Mutating a nanobody against an alpha-D-phosphohexomutase C-terminal domain

This site asks a binder to do several kinds of chemistry in a small space: satisfy the backbone of an exposed strand, cover nonpolar side chains on the neighboring helix, and accommodate both positive and negative charges. The target is a bacterial alpha-D-phosphohexomutase C-terminal domain-containing protein, possibly just one domain of it. All structures here are modeled, and the effects on binding are estimates that no experiment has tested.

Target sequence: MLLRRIEEEYGPKGNVTKIDGLSVSFDDWRFNLRKSNTEPVIRLNVESRHNDALMRQKTEELLAKIVR

Starting nanobody: QVQLQESGGGLVQAGGSLRLSCAASGGNFSNWTMAWFRQAPGKAREFAAGIIMITGSTDYEDSVKGRFTISRDNAKNTMYLQMNSLKPEDTAVYYCAATREVLLFPGKRASDYDYWGKGTQVTVSS

Structure prediction before any mutation:
Amino acid sequence: MLLRRIEEEYGPKGNVTKIDGLSVSFDDWRFNLRKSNTEPVIRLNVESRHNDALMRQKTEELLAKIVR
Amino acid sequence: QVQLQESGGGLVQAGGSLRLSCAASGGNFSNWTMAWFRQAPGKAREFAAGIIMITGSTDYEDSVKGRFTISRDNAKNTMYLQMNSLKPEDTAVYYCAATREVLLFPGKRASDYDYWGKGTQVTVSS
Repeated sequence: MLLRRIEEEYGPKGNVTKIDGLSVSFDDWRFNLRKSNTEPVIRLNVESRHNDALMRQKTEELLAKIVR
Repeated sequence: QVQLQESGGGLVQAGGSLRLSCAASGGNFSNWTMAWFRQAPGKAREFAAGIIMITGSTDYEDSVKGRFTISRDNAKNTMYLQMNSLKPEDTAVYYCAATREVLLFPGKRASDYDYWGKGTQVTVSS
């Protein structure tokens, strides 16, 4: 349910893959959002192309939408 | 290459305090989750405290709440554990752990973490 909600918002804007949870790639950044198979934990990875400020901005944006 | 180095362990009397540090190197840790685990002799390694480096959000095992405070300094890639009101039951090797992902709901199992320090001994005498 969480992954579907995030995919609906972000997927149309990027390139979606689902090999390990939800991955969405954009021109200058990407994220992977996945659930652990064995633990009640959700993992979020955000990367950017040499742009730490963008990485932090998008991490905070995604966290706000995940936790709401 | 990611490396984690703990410091600040030692011998202290019950009721005393210690401050542990974990210096991280080999990357930008601002998006990482870091934690302290501890292992008493003959027992499994267990979560003590964790912190999401970007937000500063923290979580604690019930047995240490109110006594331990985890914090970080992102400019130094360093995580700290302030341990107050120490008890003999707190005697353990304390490990710094890290993973490059934000862990939500929360990451309290050792398998959630990819990188580990060698540990620092904390001994609390009665």

Numbering runs sequentially along each chain, without an antibody scheme. At the start, the binder's CDR3 pairs with the strand carrying target I42 and L44 and reaches the loop at target E39, while CDR1 and CDR2 meet the helix. Each candidate mutates the running best, initially the starting nanobody, and is compared with it.

When introduced into this binder, S30A in CDR1 and E101D in CDR3 have essentially no predicted effect on binding. Binder position 30 only grazes the helix either way. The shorter aspartate keeps the glutamate's salt bridges to target R34 and R43 and trades packing on target N45 for a hydrogen bond, so either acid seems to fit. The running best is unchanged.

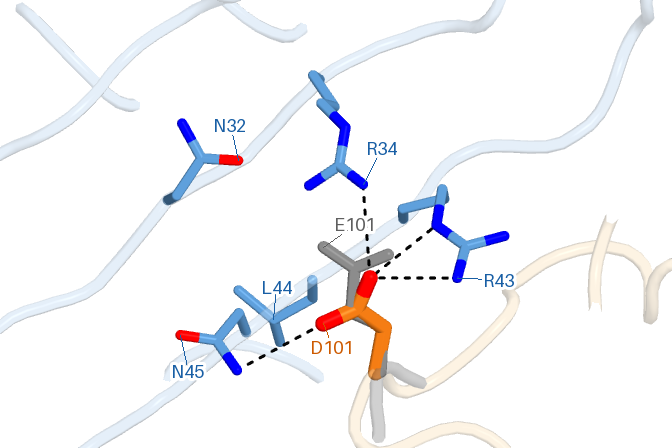
E101D beside target R34, R43 and N45, with the old side chain gray, the new one orange and target residues blue. In every panel, a dashed line is a polar contact in that particular model; a bond that most other predictions lack is treated as absent in the text.

The CDR3 pair E101Y and F105Y is worth a look, because it is predicted to impair binding. Tyrosine cannot reproduce the salt bridges of binder E101, and it adds a hydroxyl to the ring that lies against target I42. The model yields no reliable pose, so the loss cannot be assigned to either change. Both are dropped.

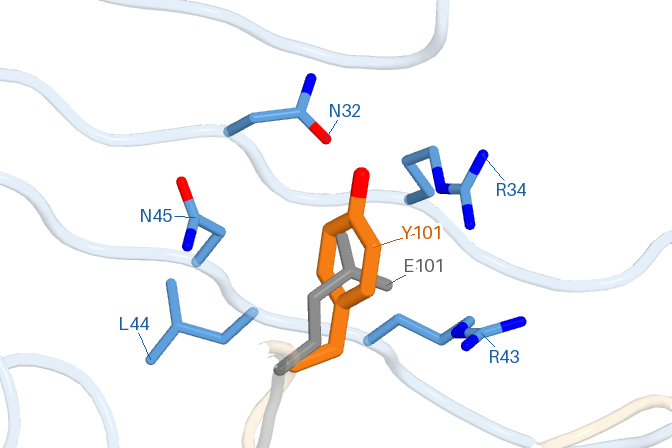
E101Y with target N32, R34, R43, L44 and N45.

Once F105R is in place in CDR3, the binder is expected to hold the target more loosely. The phenylalanine rests on target I42, whereas the arginine finds no lasting partner, and binder I54 and E101 also lose some packing. A long, charged side chain probably suits this nonpolar spot poorly. The mutation is not kept.

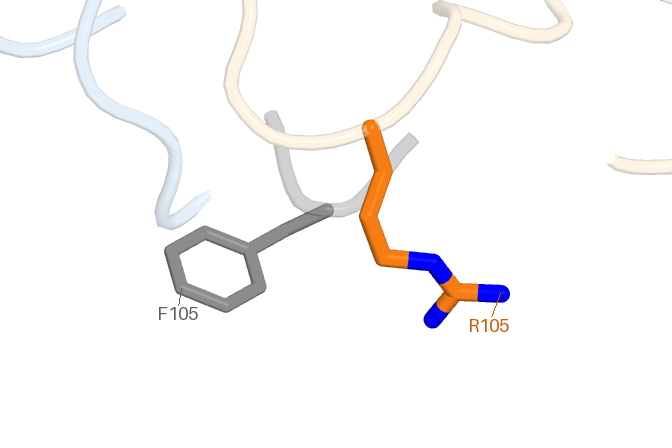
F105R, with the old binder laid onto the new pose and no target residue near enough to draw.

Taken alone, the CDR1 variant N31L is predicted to bind far less tightly than the running best. The asparagine lies against target M55 and T59 and hydrogen bonds to T59. Leucine is similar in size but cannot make that bond, a plausible reason why the complex no longer models convincingly. The asparagine stays.

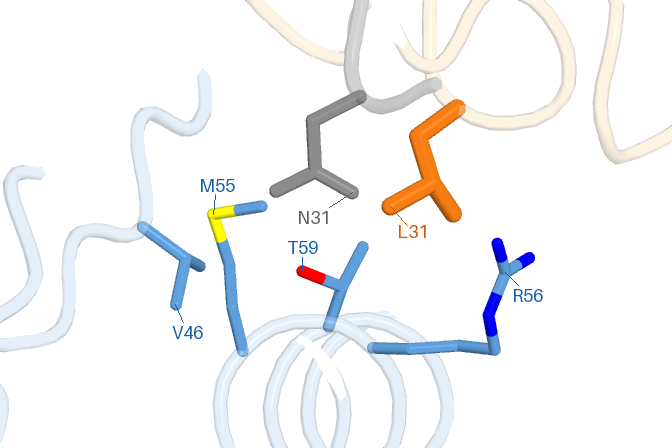
N31L among target V46, M55, R56 and T59.

If you make R109N in CDR3, predicted binding goes down sharply. The arginine packs against target E39 and forms a salt bridge with it, and with asparagine no dependable pose emerges. In this background binder D112 also lies near that glutamate, so the positive charge may be needed to offset repulsion between the acids. The mutation is discarded.

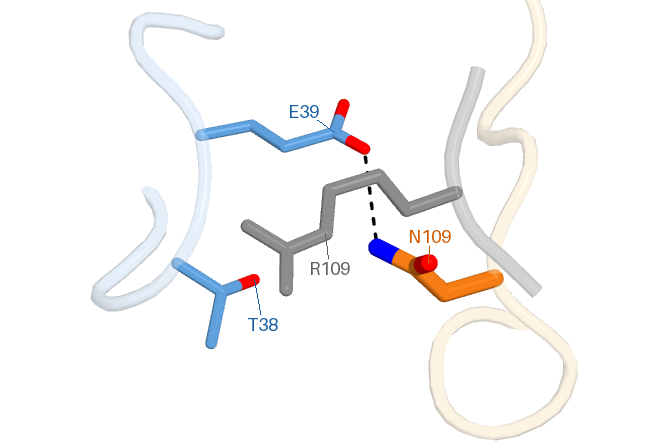
R109N next to target T38 and E39.

The CDR3 variant L103Q gives a large loss in predicted affinity. The leucine covers target V41 and packs along target R43, whose side chain has a nonpolar stem. A polar amide is probably a poor cover for that surface, although the pose is too uncertain to show what it does. Leucine is retained.

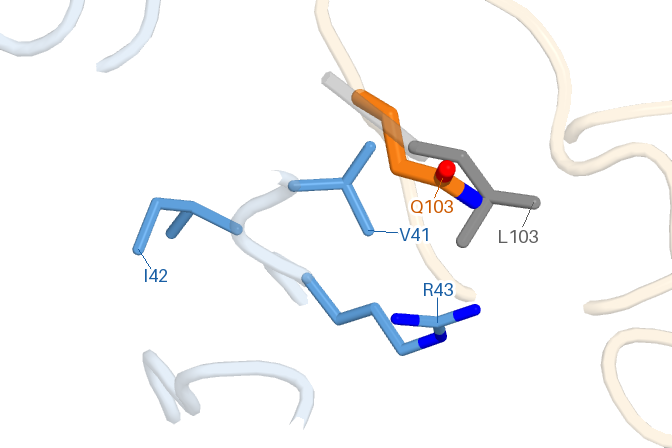
L103Q with target V41, I42 and R43.

When introduced into CDR3, F105P greatly improves predicted binding. The phenylalanine's contact with target I42 gives way to proline packing on target V41, while binder E101 and L103 shed some packing. The contacts alone do not explain so large a gain. Proline restricts the backbone and may hold the loop in a favorable shape. This candidate becomes the running best.

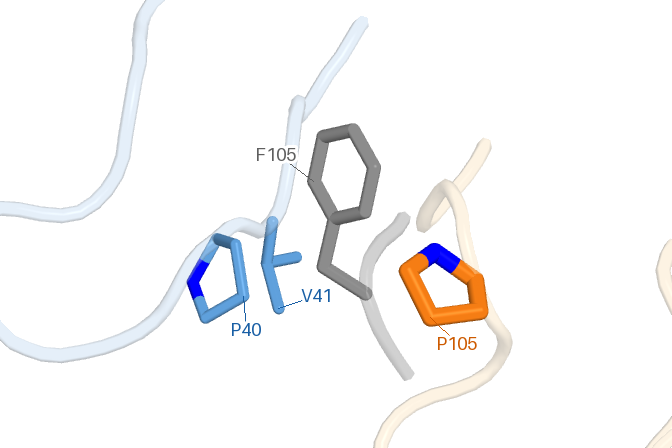
F105P near target P40 and V41, with the old binder laid onto the new pose.

The CDR3 combination of L103V, L104V and D112W merits a look, because it impairs binding in the model. Binder position 103 shifts its packing from target R43 to V41, and position 104 keeps its backbone bond to target I42. Tryptophan gives up the aspartate's salt bridge to target R43 but spreads over target S36, E39, V41 and R43 and hydrogen bonds to E39. The broader contact brings no net benefit, and the cause of the loss is unresolved. None of these is kept.

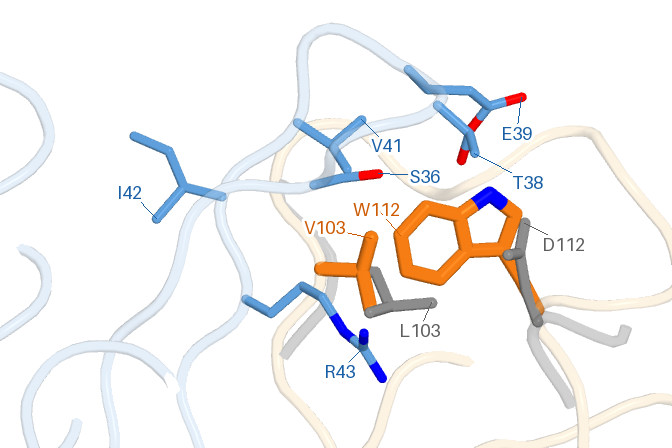
D112W and L103V around target S36, E39, V41 and R43.

With S30E in CDR1 and V102I and L103M in CDR3, the binder is expected to bind about as before. The glutamate gains a salt bridge to target R56, where serine had no stable contact. Isoleucine keeps the valine's backbone bond to target L44 and contact with L63, and adds packing on L44. Methionine lies on target R43 as leucine does. These nonpolar swaps look tolerable, though opposing effects could cancel. The running best stands.

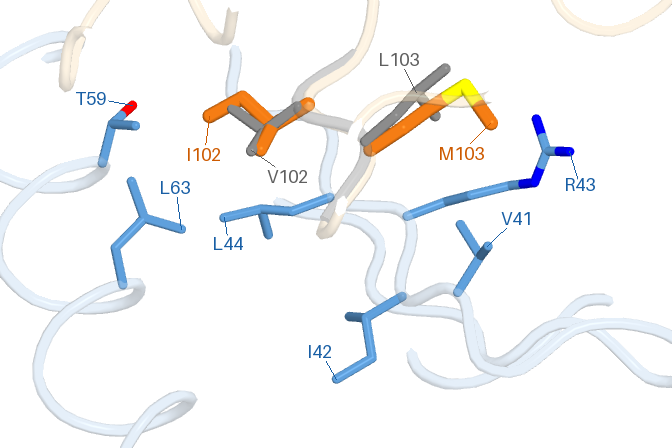
V102I and L103M with target R43, L44 and L63.

Taken together, V102Y and L104V in CDR3 are predicted to bind far less tightly than the running best. Both positions keep their backbone bonds to the strand, and the tyrosine extends its packing from target L63 to L44 and T59. However, binder N28, N31 and P105 lose packing on target D52, T59 and V41, respectively. The bulky ring may displace its neighbors, but L104V could share the blame. Both are dropped.

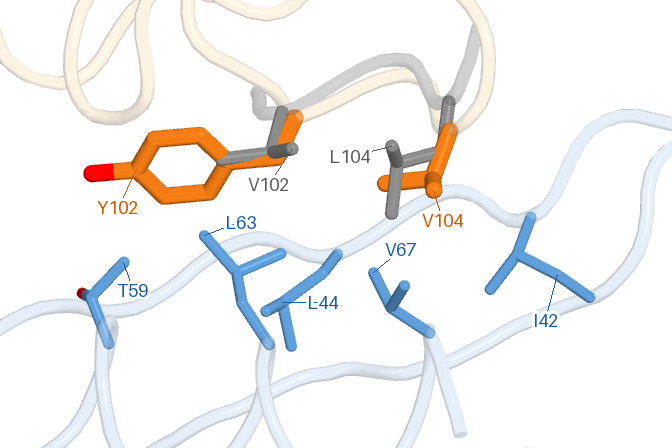
V102Y and L104V with target I42, L44, T59 and L63.

If you make T55S in CDR2 and D112S in CDR3, predicted binding goes up. Binder position 55 loses only a glancing contact with target L63. At position 112, serine gives up the salt bridge to target R43 but replaces a like-charge encounter with target E39 with a hydrogen bond. Binder K108 and R109 gain backbone bonds to E39, and R109 packs on target T38 while losing its salt bridge. Relief of repulsion is a plausible explanation, though neither mutation is tested alone. The pair joins F105P in the running best.

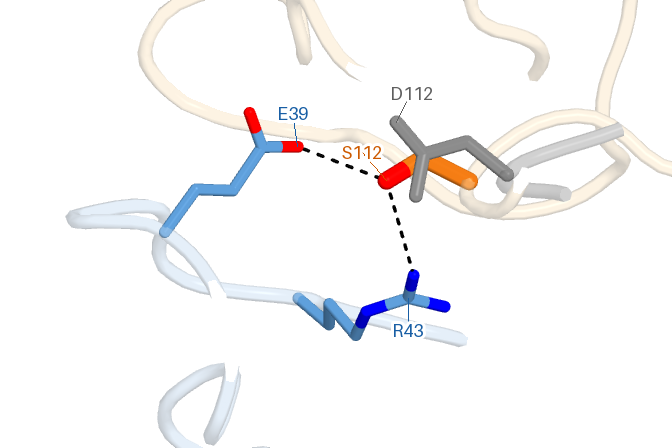
D112S with target E39 and R43.

The CDR3 variant L103F gives a loss in predicted affinity. The ring keeps the leucine's packing on target R43 and adds target V41, and binder S30 gains contact with target R56. These additions do not explain the decline, but a rigid aromatic group may fit less well than a flexible aliphatic one. It is not carried forward.

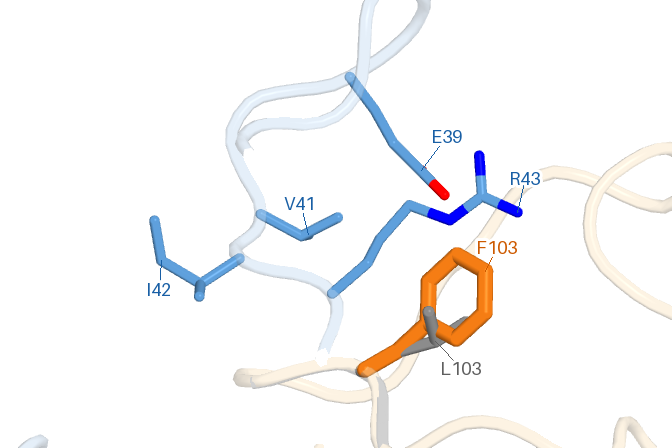
L103F beside target E39, V41, I42 and R43.

When introduced together into CDR3, E101W, L104I and R109N leave predicted binding about the same. Tryptophan forfeits the salt bridges to target R34 and R43 but packs across target N32, R43, L44 and N45. Isoleucine keeps the backbone bond and adds packing on target I42 and L63, which may help compensate. Asparagine preserves the arginine's backbone bond to target E39 and hydrogen bonds to the backbone of target T38. R109N is very costly in the starting nanobody, but here binder D112 and the R109 salt bridge are already gone, so the charge may matter less. The running best is unchanged.

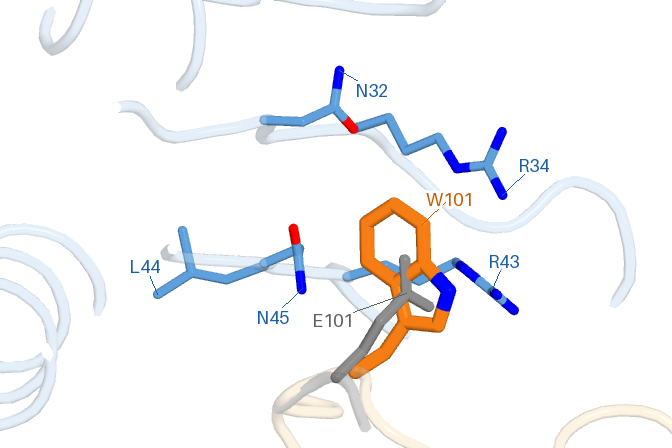
E101W with target N32, R34, R43, L44 and N45.

L103E in CDR3 is worth a look, because it is expected to impair binding. The glutamate adds a salt bridge to the leucine's packing on target R43 and also contacts target V41. Meanwhile binder E101 loses its own bridge to R43, and binder P105 leaves V41. The acids appear to compete for the same arginine, with the new charge sitting on a partly nonpolar surface. Leucine stays.

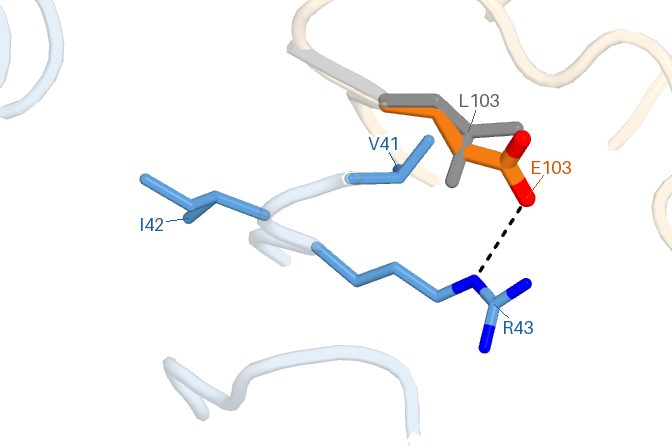
L103E with target V41, I42 and R43.

Once G107L is made in CDR3, the modeled binder holds the target far more loosely. The glycine just brushes target E39 and V41, and leucine makes no persistent contact. Binder L104 gains packing on target I42, but binder I54, P105 and K108 lose contacts with target T59, V41 and E39, respectively. The loop may need glycine's small size or backbone freedom. The mutation is discarded.

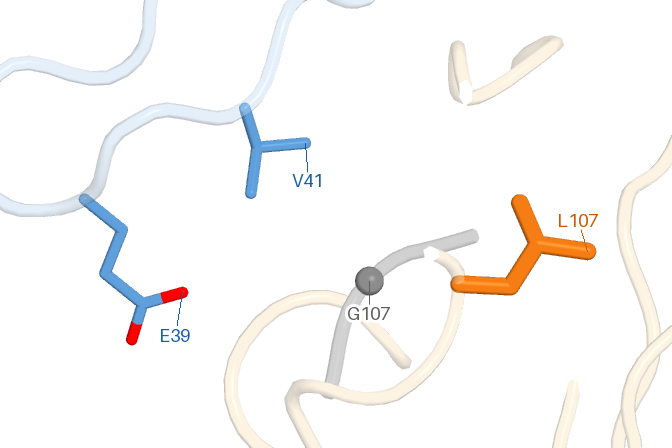
G107L near target E39 and V41.

On its own, the CDR2 variant I54Y may well bind less tightly than the running best, according to the model. Isoleucine rests on target R56, T59 and E60 along the helix. Tyrosine hydrogen bonds to E60 and reaches target L63 but leaves R56 and T59, so the new bond apparently does not repay the lost fit. Isoleucine is retained.

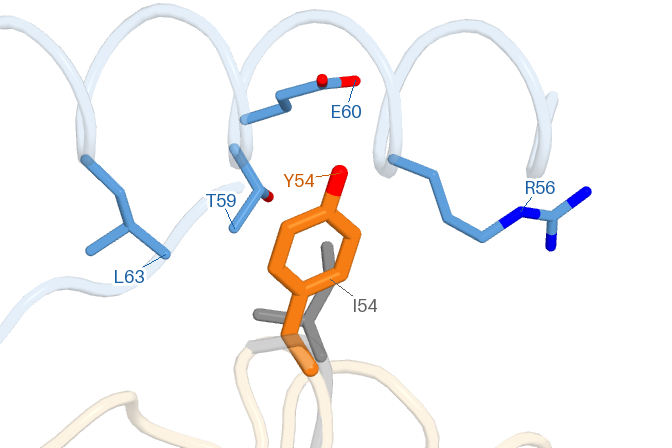
I54Y against target R56, T59, E60 and L63.

If you make I52L in CDR2 with T99V and P106I in CDR3, predicted binding goes up. None of the replaced residues has a stable target contact in the running best, and of the new ones only the valine grazes target R43. Elsewhere, binder N31 gains a hydrogen bond to the backbone of target V46, binder L104 packs on target L63, and binder R109 loses packing on target T38. The benefit is probably indirect, through loop shape, and cannot be credited to a single mutation. The set is carried forward.

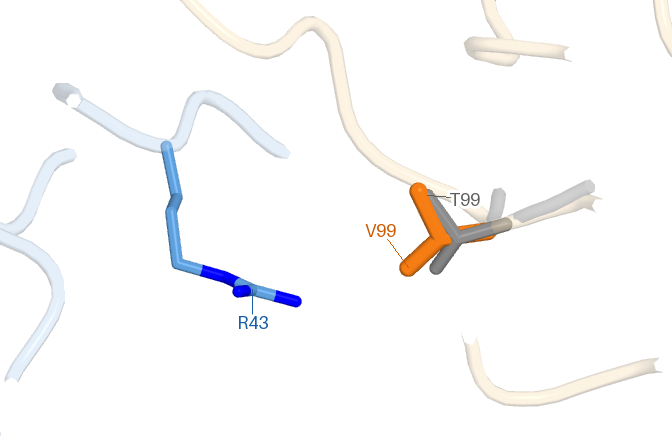
T99V beside target R43.

That candidate is the best overall, carrying I52L, T55S, T99V, F105P, P106I and D112S. Its interface is modeled with confidence, and its predicted binding is far better than that of the starting nanobody.

Final nanobody: QVQLQESGGGLVQAGGSLRLSCAASGGNFSNWTMAWFRQAPGKAREFAAGILMISGSTDYEDSVKGRFTISRDNAKNTMYLQMNSLKPEDTAVYYCAAVREVLLPIGKRASSYDYWGKGTQVTVSS

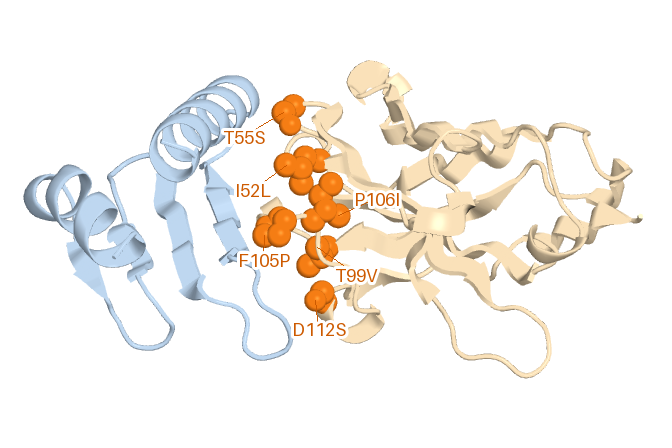
The final complex, with the target pale blue, the binder pale orange and side chains that differ from the start shown as orange spheres.

The predictions favor a CDR3 that pairs through the backbone of binder positions 102 and 104 with target L44 and I42, with aliphatic side chains reaching target L63. Valine or isoleucine appears to suit position 102, and leucine or isoleucine position 104. Binder position 103 prefers leucine, or perhaps methionine, against target R43. An acid at binder position 101 pairs with target R34 and R43, although tryptophan is tolerated alongside other changes. Near the target's loop, the favored binder residues are proline at 105, glycine at 107 and a small, neutral hydrogen-bonding serine at 112, with the need for arginine at 109 apparently depending on its surroundings. Along the helix, the models favor the amides of binder N28 and N31 and the compact nonpolar side chain of binder I54.

The predictions argue against glutamine, glutamate or phenylalanine at binder position 103, arginine at 105, leucine at 31 or 107, and tyrosine at 54. Tyrosine at 102 and valine at 104 are suspect, though they appear only in combinations. An added contact or salt bridge is no guarantee of better predicted binding, especially when it comes at the expense of a neighbor's.